Substitutions in a minibinder against a Massarineae acyl-CoA N-acyltransferase

The target was an acyl-CoA N-acyltransferase from Massarineae, or possibly one domain of it: MMAILVQEASDADILRACEMETAAYGPGNMSVFFPGPFPPTRWTGRATHIIEMRKNDPTARLLKAVDEETGEQIAFAKWHIYETPEAVASAPTRPVPAGPGVNEEACKAFFGGLIQRKKAIMGTKPHLYLHMLHTDPKYQRRGAASALLSWGTKRGDELGLPAYLESSSQAHVLYGRHGFQDVEVLEVNLQQFGGGEKTHSAPLMVRKPQGDRADRDCENSSGI

The starting binder had 63 residues: DRFRRRLAELLSSLDPEERRQFRRIARRMVENYGPEALPAVVAFFLLAKGLADEDDEEFLRRQ

Structure prediction before any mutation:
Amino acid sequence: MMAILVQEASDADILRACEMETAAYGPGNMSVFFPGPFPPTRWTGRATHIIEMRKNDPTARLLKAVDEETGEQIAFAKWHIYETPEAVASAPTRPVPAGPGVNEEACKAFFGGLIQRKKAIMGTKPHLYLHMLHTDPKYQRRGAASALLSWGTKRGDELGLPAYLESSSQAHVLYGRHGFQDVEVLEVNLQQFGGGEKTHSAPLMVRKPQGDRADRDCENSSGI
Amino acid sequence: DRFRRRLAELLSSLDPEERRQFRRIARRMVENYGPEALPAVVAFFLLAKGLADEDDEEFLRRQ
């Protein structure tokens, strides 16, 4: 039986998280959005951006899951906790991927769509946002993703706040087990971007808080 | 050379646990991306420690 520890991630842990992200998705899953070419160490630029984002965004909580026996970082999550409407309104807009090697039109359609739909669904309502959740593919099915999810859902329950995420098809069942429910599915036809007749989709999911405090907040929302 | 100096400066700034973390990550990145990854890992750790200079930061931005 493996013990999983959830800990705050240091800046140095972010490099491993970005390497893990690259390994988890592989080059073929996102080829329509990111045809390249890219330097083989582009993950260092992403890691640098995340460090800088954390310095400028006090709502961000970066977490790692660690195998207690080996000390290995095997999963990573980025939660945002927006406790007030002002925190939601002042959150930086997530950048849409652009630049050399990026299919900017495809990224605008999908990632731009995610941004627009989140604003429509959540408005300025206080909430938690799970922005990143990655598990090392060598360490899947060990409860690391569940532990990182539970960290956020427990915090949401304590604060009486809903949680929001955009799901992959692979993680959809896991999110459902943690109380997330579909409120919408964003679909983008990739045909116009050179992706054949493929449709790329993401369920957009919300979890209502649970417990004594959560019930009061839900009643105050008048049936939304 | 400059790489050896920056690596030495980094290593001197790390406590034993941080040094173990660096070696683990550096080994993994070199295994996955080749020895050219090591300067990027060193520059990144310098950034994480607040020790990066303008050359380190520019190098990371070009990645």
């Amino acid at each position: 039986m493996m013990a999983i520890l959830v800990q705050e991630a240091s800046d140095a842990d972010i490099l491993r998280a970005c390497e893990m992200e690259t390994a988890a998705y592989g080059p073929g899953n996102m080829s329509v959005f990111f045809p390249g070419p890219f330097p083989p160490t582009r993950w260092t630029g992403r890691a640098t951006h995340i460090i800088e984002m954390r310095k400028n965004d006090p709502t961000a909580r970066l977490l790692k899951a660690v195998d207690e026996e080996t000390g290995e970082q095997i999963a990573f999550a980025k939660w945002h906790i927006y406790e007030t409407p002002e925190a939601v309104a002042s959150a930086p807009t997530r950048p849409v991927p652009a630049g050399p090697g990026v299919n900017e039109e495809a990224c605008k359609a999908f990632f731009g769509g995610l941004i627009q739909r989140k604003k429509a669904i959540m408005g300025t309502k206080p909430h938690l946002y799970l922005h990143m959740l990655h598990t090392d593919p060598k360490y899947q099915r060990r409860g690391a993703a569940s532990a990182l999810l539970s960290w956020g859902t427990k915090r949401g329950d304590e604060l009486g706040l809903p949680a929001y995420l955009e799901s992959s098809s692979q993680a959809h069942v896991l999110y459902g087990r943690h109380g997330f429910q579909d409120v919408e599915v964003l679909e983008v036809n990739l045909q116009q971007f050179g992706g054949g007749e493929k449709t790329h989709s993401a369920p957009l999911m919300v979890r209502k808080p649970q417990g004594d405090r959560a019930d009061r907040d839900c009643e105050n929302s008048s049936g939304i | 050379d400059r790489f050896r100096r920056r690596l030495a400066e980094l290593l001197s700034s790390l406590d034993p646990e941080e040094r173990r973390q660096f070696r683990r990550i550096a080994r993994r990145m070199v295994e996955n991306y080749g020895p050219e990854a090591l300067p990027a890992v060193v520059a990144f750790f310098l950034l994480a420690k607040g020790l990066a200079d303008e050359d380190d930061e520019e190098f990371l931005r070009r990645q």

All structures and binding outcomes reported here were computational predictions, and none came from an assay.

The first candidate carried A37E in helix 3 of the binder, where alanine had only grazed target T41 and W43. Taken alone, this variant was predicted to bind about as tightly as the starting design, which remained the parent sequence. The glutamate could not be placed reliably, so its contacts offered no explanation.

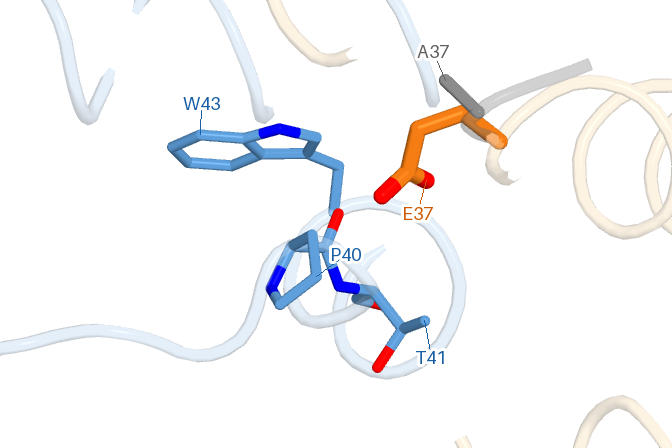
A37E near target P40, T41 and W43, with the old side chain in gray, the new one in orange and target residues in blue. Throughout, dashed lines are the polar contacts of just the one model drawn; the text goes by what most predictions agree on, which may be fewer bonds.

In helix 2, Q21E replaced a glutamine that had hydrogen-bonded to target D13. Introducing it brought a decline in predicted binding, and it was not kept. The modelled position of the glutamate was uncertain, but an acid would plausibly be repelled by an aspartate to which an amide could donate a hydrogen bond.

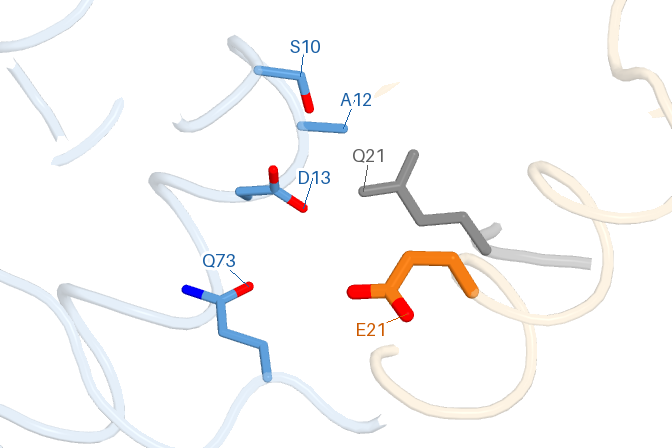
Q21E with target S10, A12, D13 and Q73.

R28Q, also in helix 2, removed an arginine that had formed salt bridges with target E19, E72 and D136, rested against the like-charged target R16 and lain near target K138. The sequence containing it was computed to bind with roughly unchanged tightness and was not adopted. The glutamine lay against target R16 and hydrogen-bonded to it, so relief of repulsion may have offset the lost salt bridges.

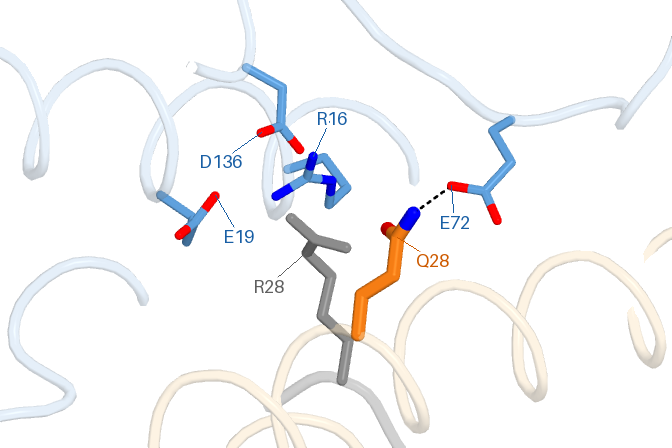
R28Q with target R16, E19, E72 and D136.

L47F enlarged a helix 3 residue that had contacted target T48. Against the parent sequence, it won by a wide margin on predicted binding and was carried forward. The phenylalanine reached target T48, I51 and E52, probably covering more of that helix's nonpolar surface. Elsewhere, binder Q21 and I25 gained contact with target A12 as binder F44 lost it, and binder N32 lost its hydrogen bond to target E19.

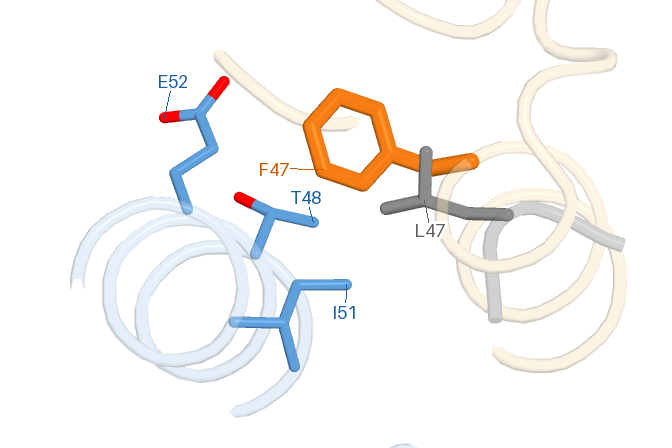
L47F with target T48, I51 and E52.

N32D altered a helix 2 asparagine that now only brushed target E19. According to the structural model, the substitution greatly decreased binding, and it was discarded. The aspartate placed a negative charge close to that glutamate, making repulsion the likely cause. Binder F44 and A48 also lost contact with target D11.

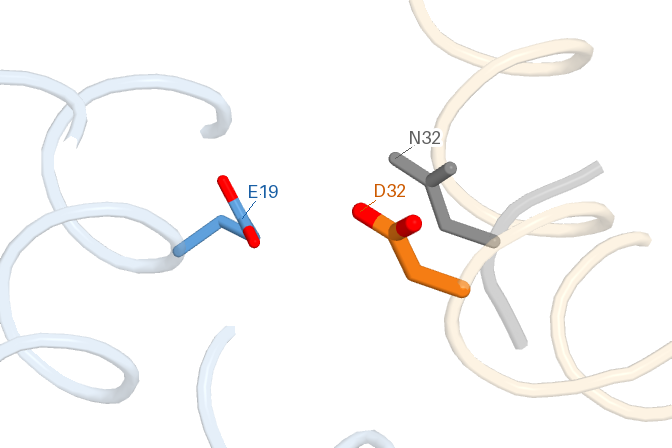
N32D with target E19.

Q63K changed the binder's C-terminal loop residue, which had hydrogen-bonded to target T41 and leaned on target R42. This variant was predicted to bind far less tightly than the parent sequence and was dropped. The lysine made no stable contact with the target, and several helix 2 contacts shifted. Loss of the hydrogen bond and a positive charge near target R42 may both have contributed.

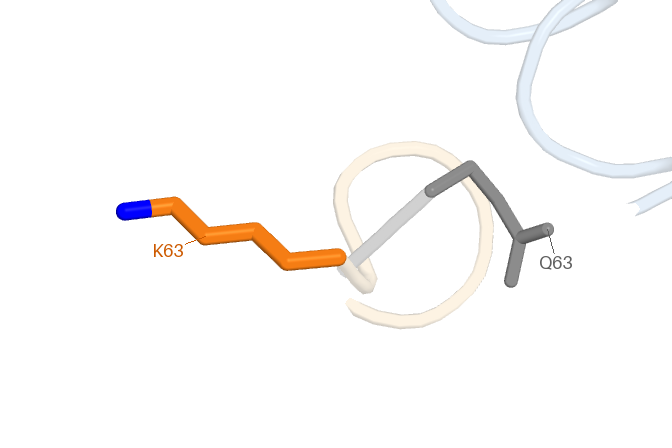
Q63K, with the old binder laid onto the new pose and no target residue close enough to be drawn.

I25E put an acid in helix 2 where isoleucine had rested on target A12. Its introduction improved predicted binding, and the candidate became the parent sequence. The glutamate made only marginal contact with target R16, while binder F44 regained target A12. Attraction to the arginine was a possible reason, although so light a contact did not establish it.

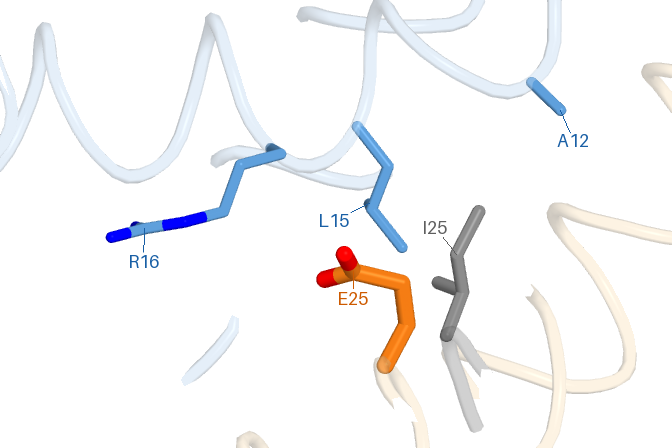
I25E with target A12, L15 and R16.

M29A shortened a helix 2 side chain that had lain against target L15, E19 and W43. The sequence containing it was predicted to bind more tightly, and the substitution was retained alongside L47F and I25E. The alanine touched only target W43, but binder E25 now reached target L15, binder A40 met target T41, and binder N32 replaced binder Y33 in hydrogen-bonding to target E19. The smaller residue may have let its neighbours settle more favorably.

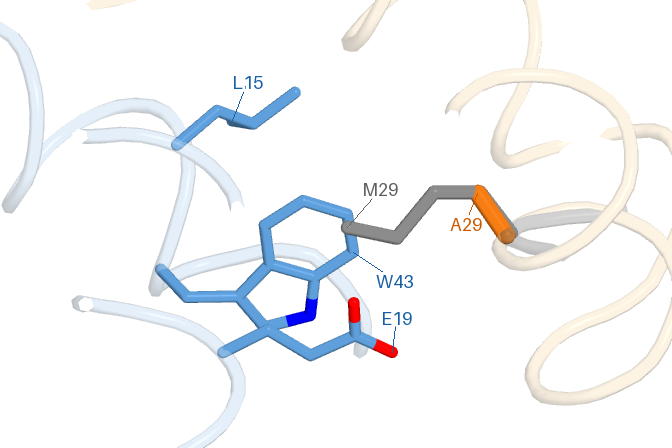
M29A with target L15, E19 and W43.

Q21Y exchanged the glutamine bonded to target D13 for an aromatic residue. Against the parent sequence, it roughly tied on predicted binding and was not taken up. The tyrosine hydrogen-bonded to target D13 and Q73 and lay against target A12 and Q73. Unlike glutamate, it remained a hydrogen-bond donor, but losses elsewhere, including the contact of binder E25 with target L15, may have cancelled its gains.

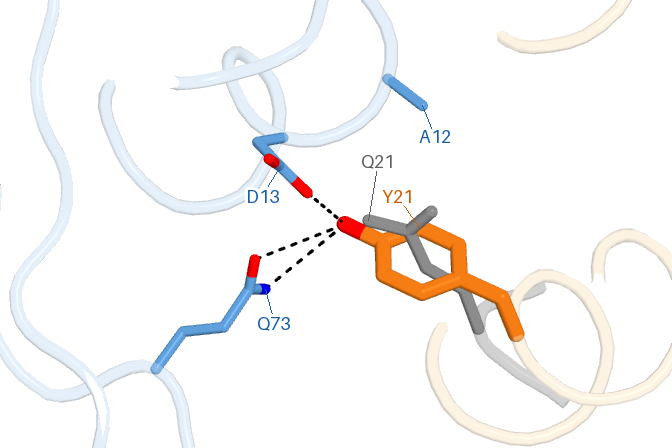
Q21Y with target A12, D13 and Q73.

F47A removed the ring that had spanned target T48, I51 and E52. In the structural model this decreased binding, so phenylalanine stayed. The alanine scarcely reached target T48, I51 and K55, suggesting that a large side chain was needed to cover this surface.

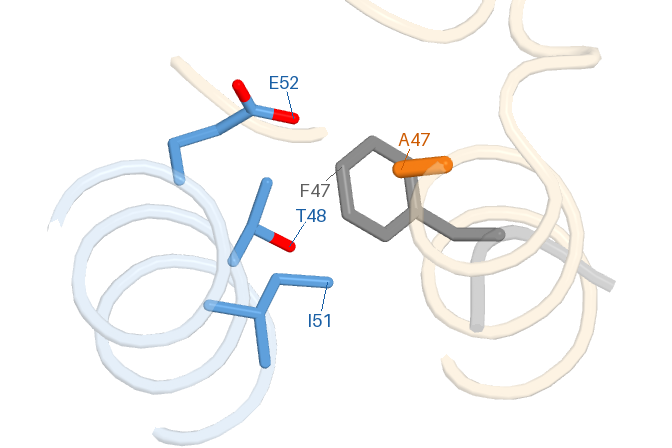
F47A with target T48, I51 and E52.

E25Y replaced the glutamate that by then lay against target L15 and R16, near the like charge of target E19. Taken alone, the variant was expected to bind less tightly than the parent sequence and was set aside. The tyrosine contacted target A12 and R16, while binder Q21 lost its bond to target D13 and binder R28 its salt bridge with target E72. Both isoleucine and tyrosine here touched target A12 while binder F44 did not, hinting that they seated the binder less favorably.

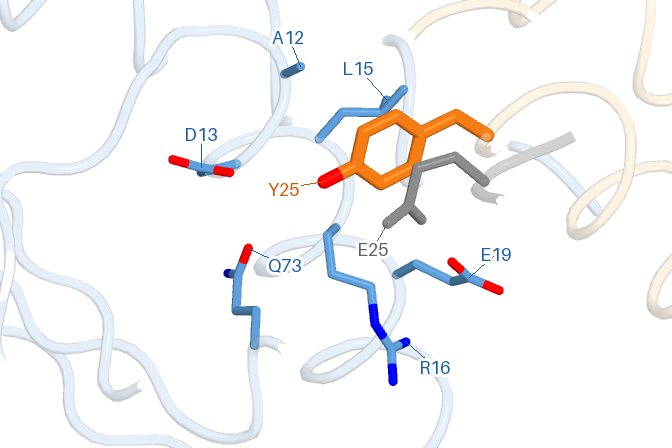
E25Y with target A12, D13, L15, R16, E19 and Q73.

R28F replaced the arginine that had rested on target R16 and paired with target E72. Introducing it caused a steep decline in computed binding, and it was rejected. The phenylalanine lay against target E19 instead, and binder Q21 and N32 lost their hydrogen bonds to the target. Since glutamine had been tolerated in an earlier parent sequence, a nonpolar ring among charged residues was a likelier cause than loss of charge alone.

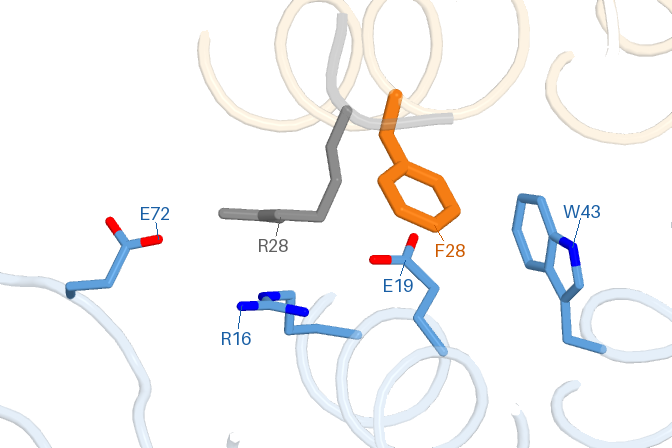
R28F with target R16, E19, W43 and E72.

F45L trimmed a helix 3 residue that had covered target A12 and L15. The sequence containing it was predicted to bind more loosely and was not kept. The leucine retained only target A12, and binder E25 also lost target L15. Although binder V41 gained contact there, the ring had probably buried this nonpolar patch better.

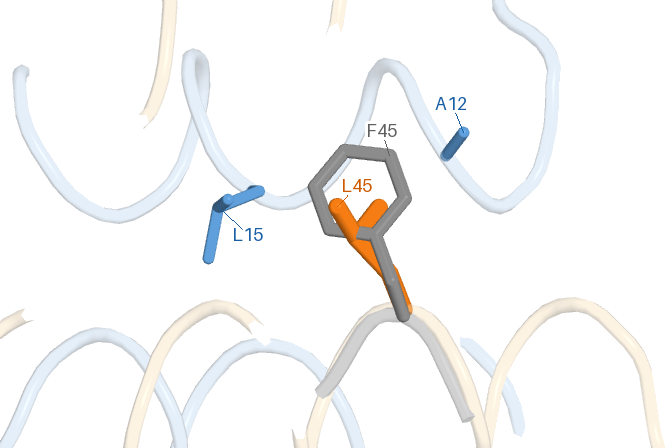
F45L with target A12 and L15.

F47L restored the original leucine in place of the ring on target T48, I51 and E52. Against the parent sequence, the reversion lost on predicted binding and was discarded. Leucine again reached only target T48, supporting the inference that the ring's wider coverage mattered.

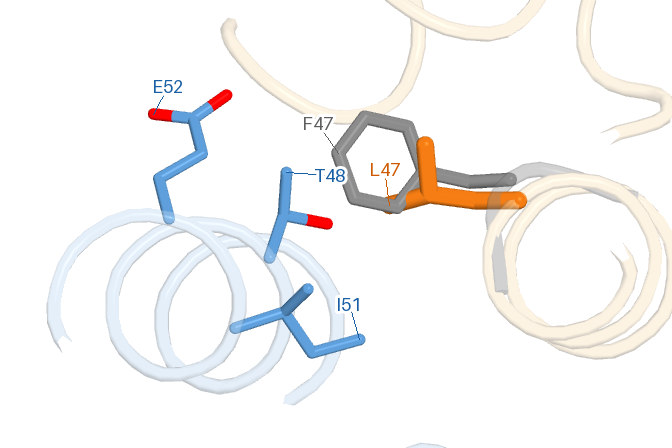
F47L with target T48, I51 and E52.

F47Y added a hydroxyl to the same ring on the same three target residues. According to the model, binding was essentially unaffected, and the parent sequence stood. The tyrosine preserved the ring's contacts and hydrogen-bonded to target E52, a bond that perhaps only repaid the cost of displacing water.

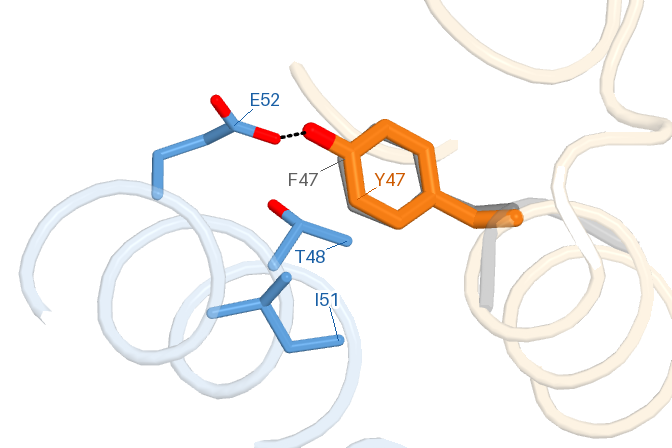
F47Y with target T48, I51 and E52.

Q63R replaced the terminal glutamine, which was still hydrogen-bonded to target T41. This variant was predicted to bind less tightly and was not adopted. The arginine lay along target T41, R42 and G45 without forming that bond. As with lysine, a cation seemed to suit this site less well than a neutral amide.

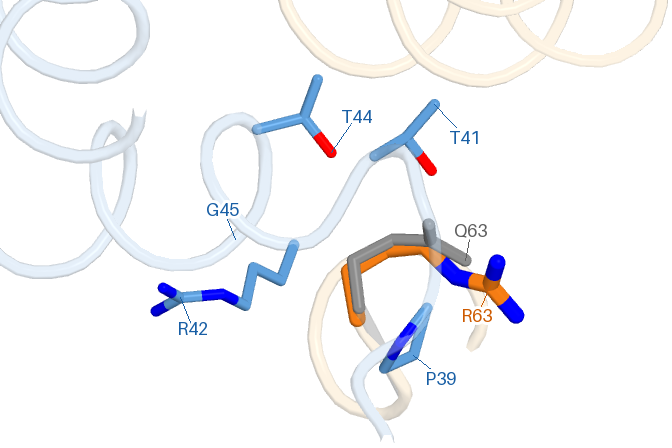
Q63R with target P39, T41, R42, T44 and G45.

The best design combined I25E, M29A and L47F, had a confidently modelled interface, and was predicted to bind far better than the starting binder: DRFRRRLAELLSSLDPEERRQFRREARRAVENYGPEALPAVVAFFLFAKGLADEDDEEFLRRQ

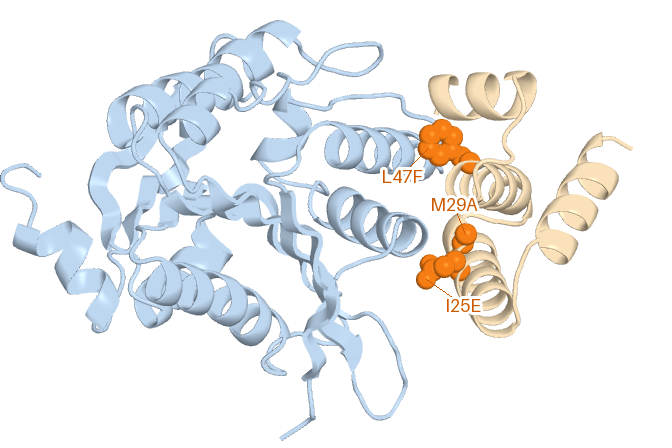
The final complex, with the target in pale blue, the binder in pale orange and the side chains changed by I25E, M29A and L47F as orange spheres.

Overall, the predictions favored an aromatic face on binder helix 3. Position 47 did best with phenylalanine or tyrosine over target T48, I51 and E52, and position 45 with phenylalanine over target A12 and L15. Binder F44 bridged these patches, flanked by binder Y33 on target W43 and binder A40 and L60 on target T44, although none of these four was varied.

On binder helix 2, the predictions favored a hydrogen-bond donor at 21 for target D13, glutamate at 25 beside target R16, a polar residue such as arginine or glutamine at 28, a small residue at 29 and a neutral amide at 32 facing target E19. At the binder's terminus they favored glutamine bonded to target T41. They disfavored acids at binder positions 21 and 32, isoleucine or tyrosine at 25, phenylalanine at 28, smaller aliphatic residues at 45 and 47, and positive charge at 63.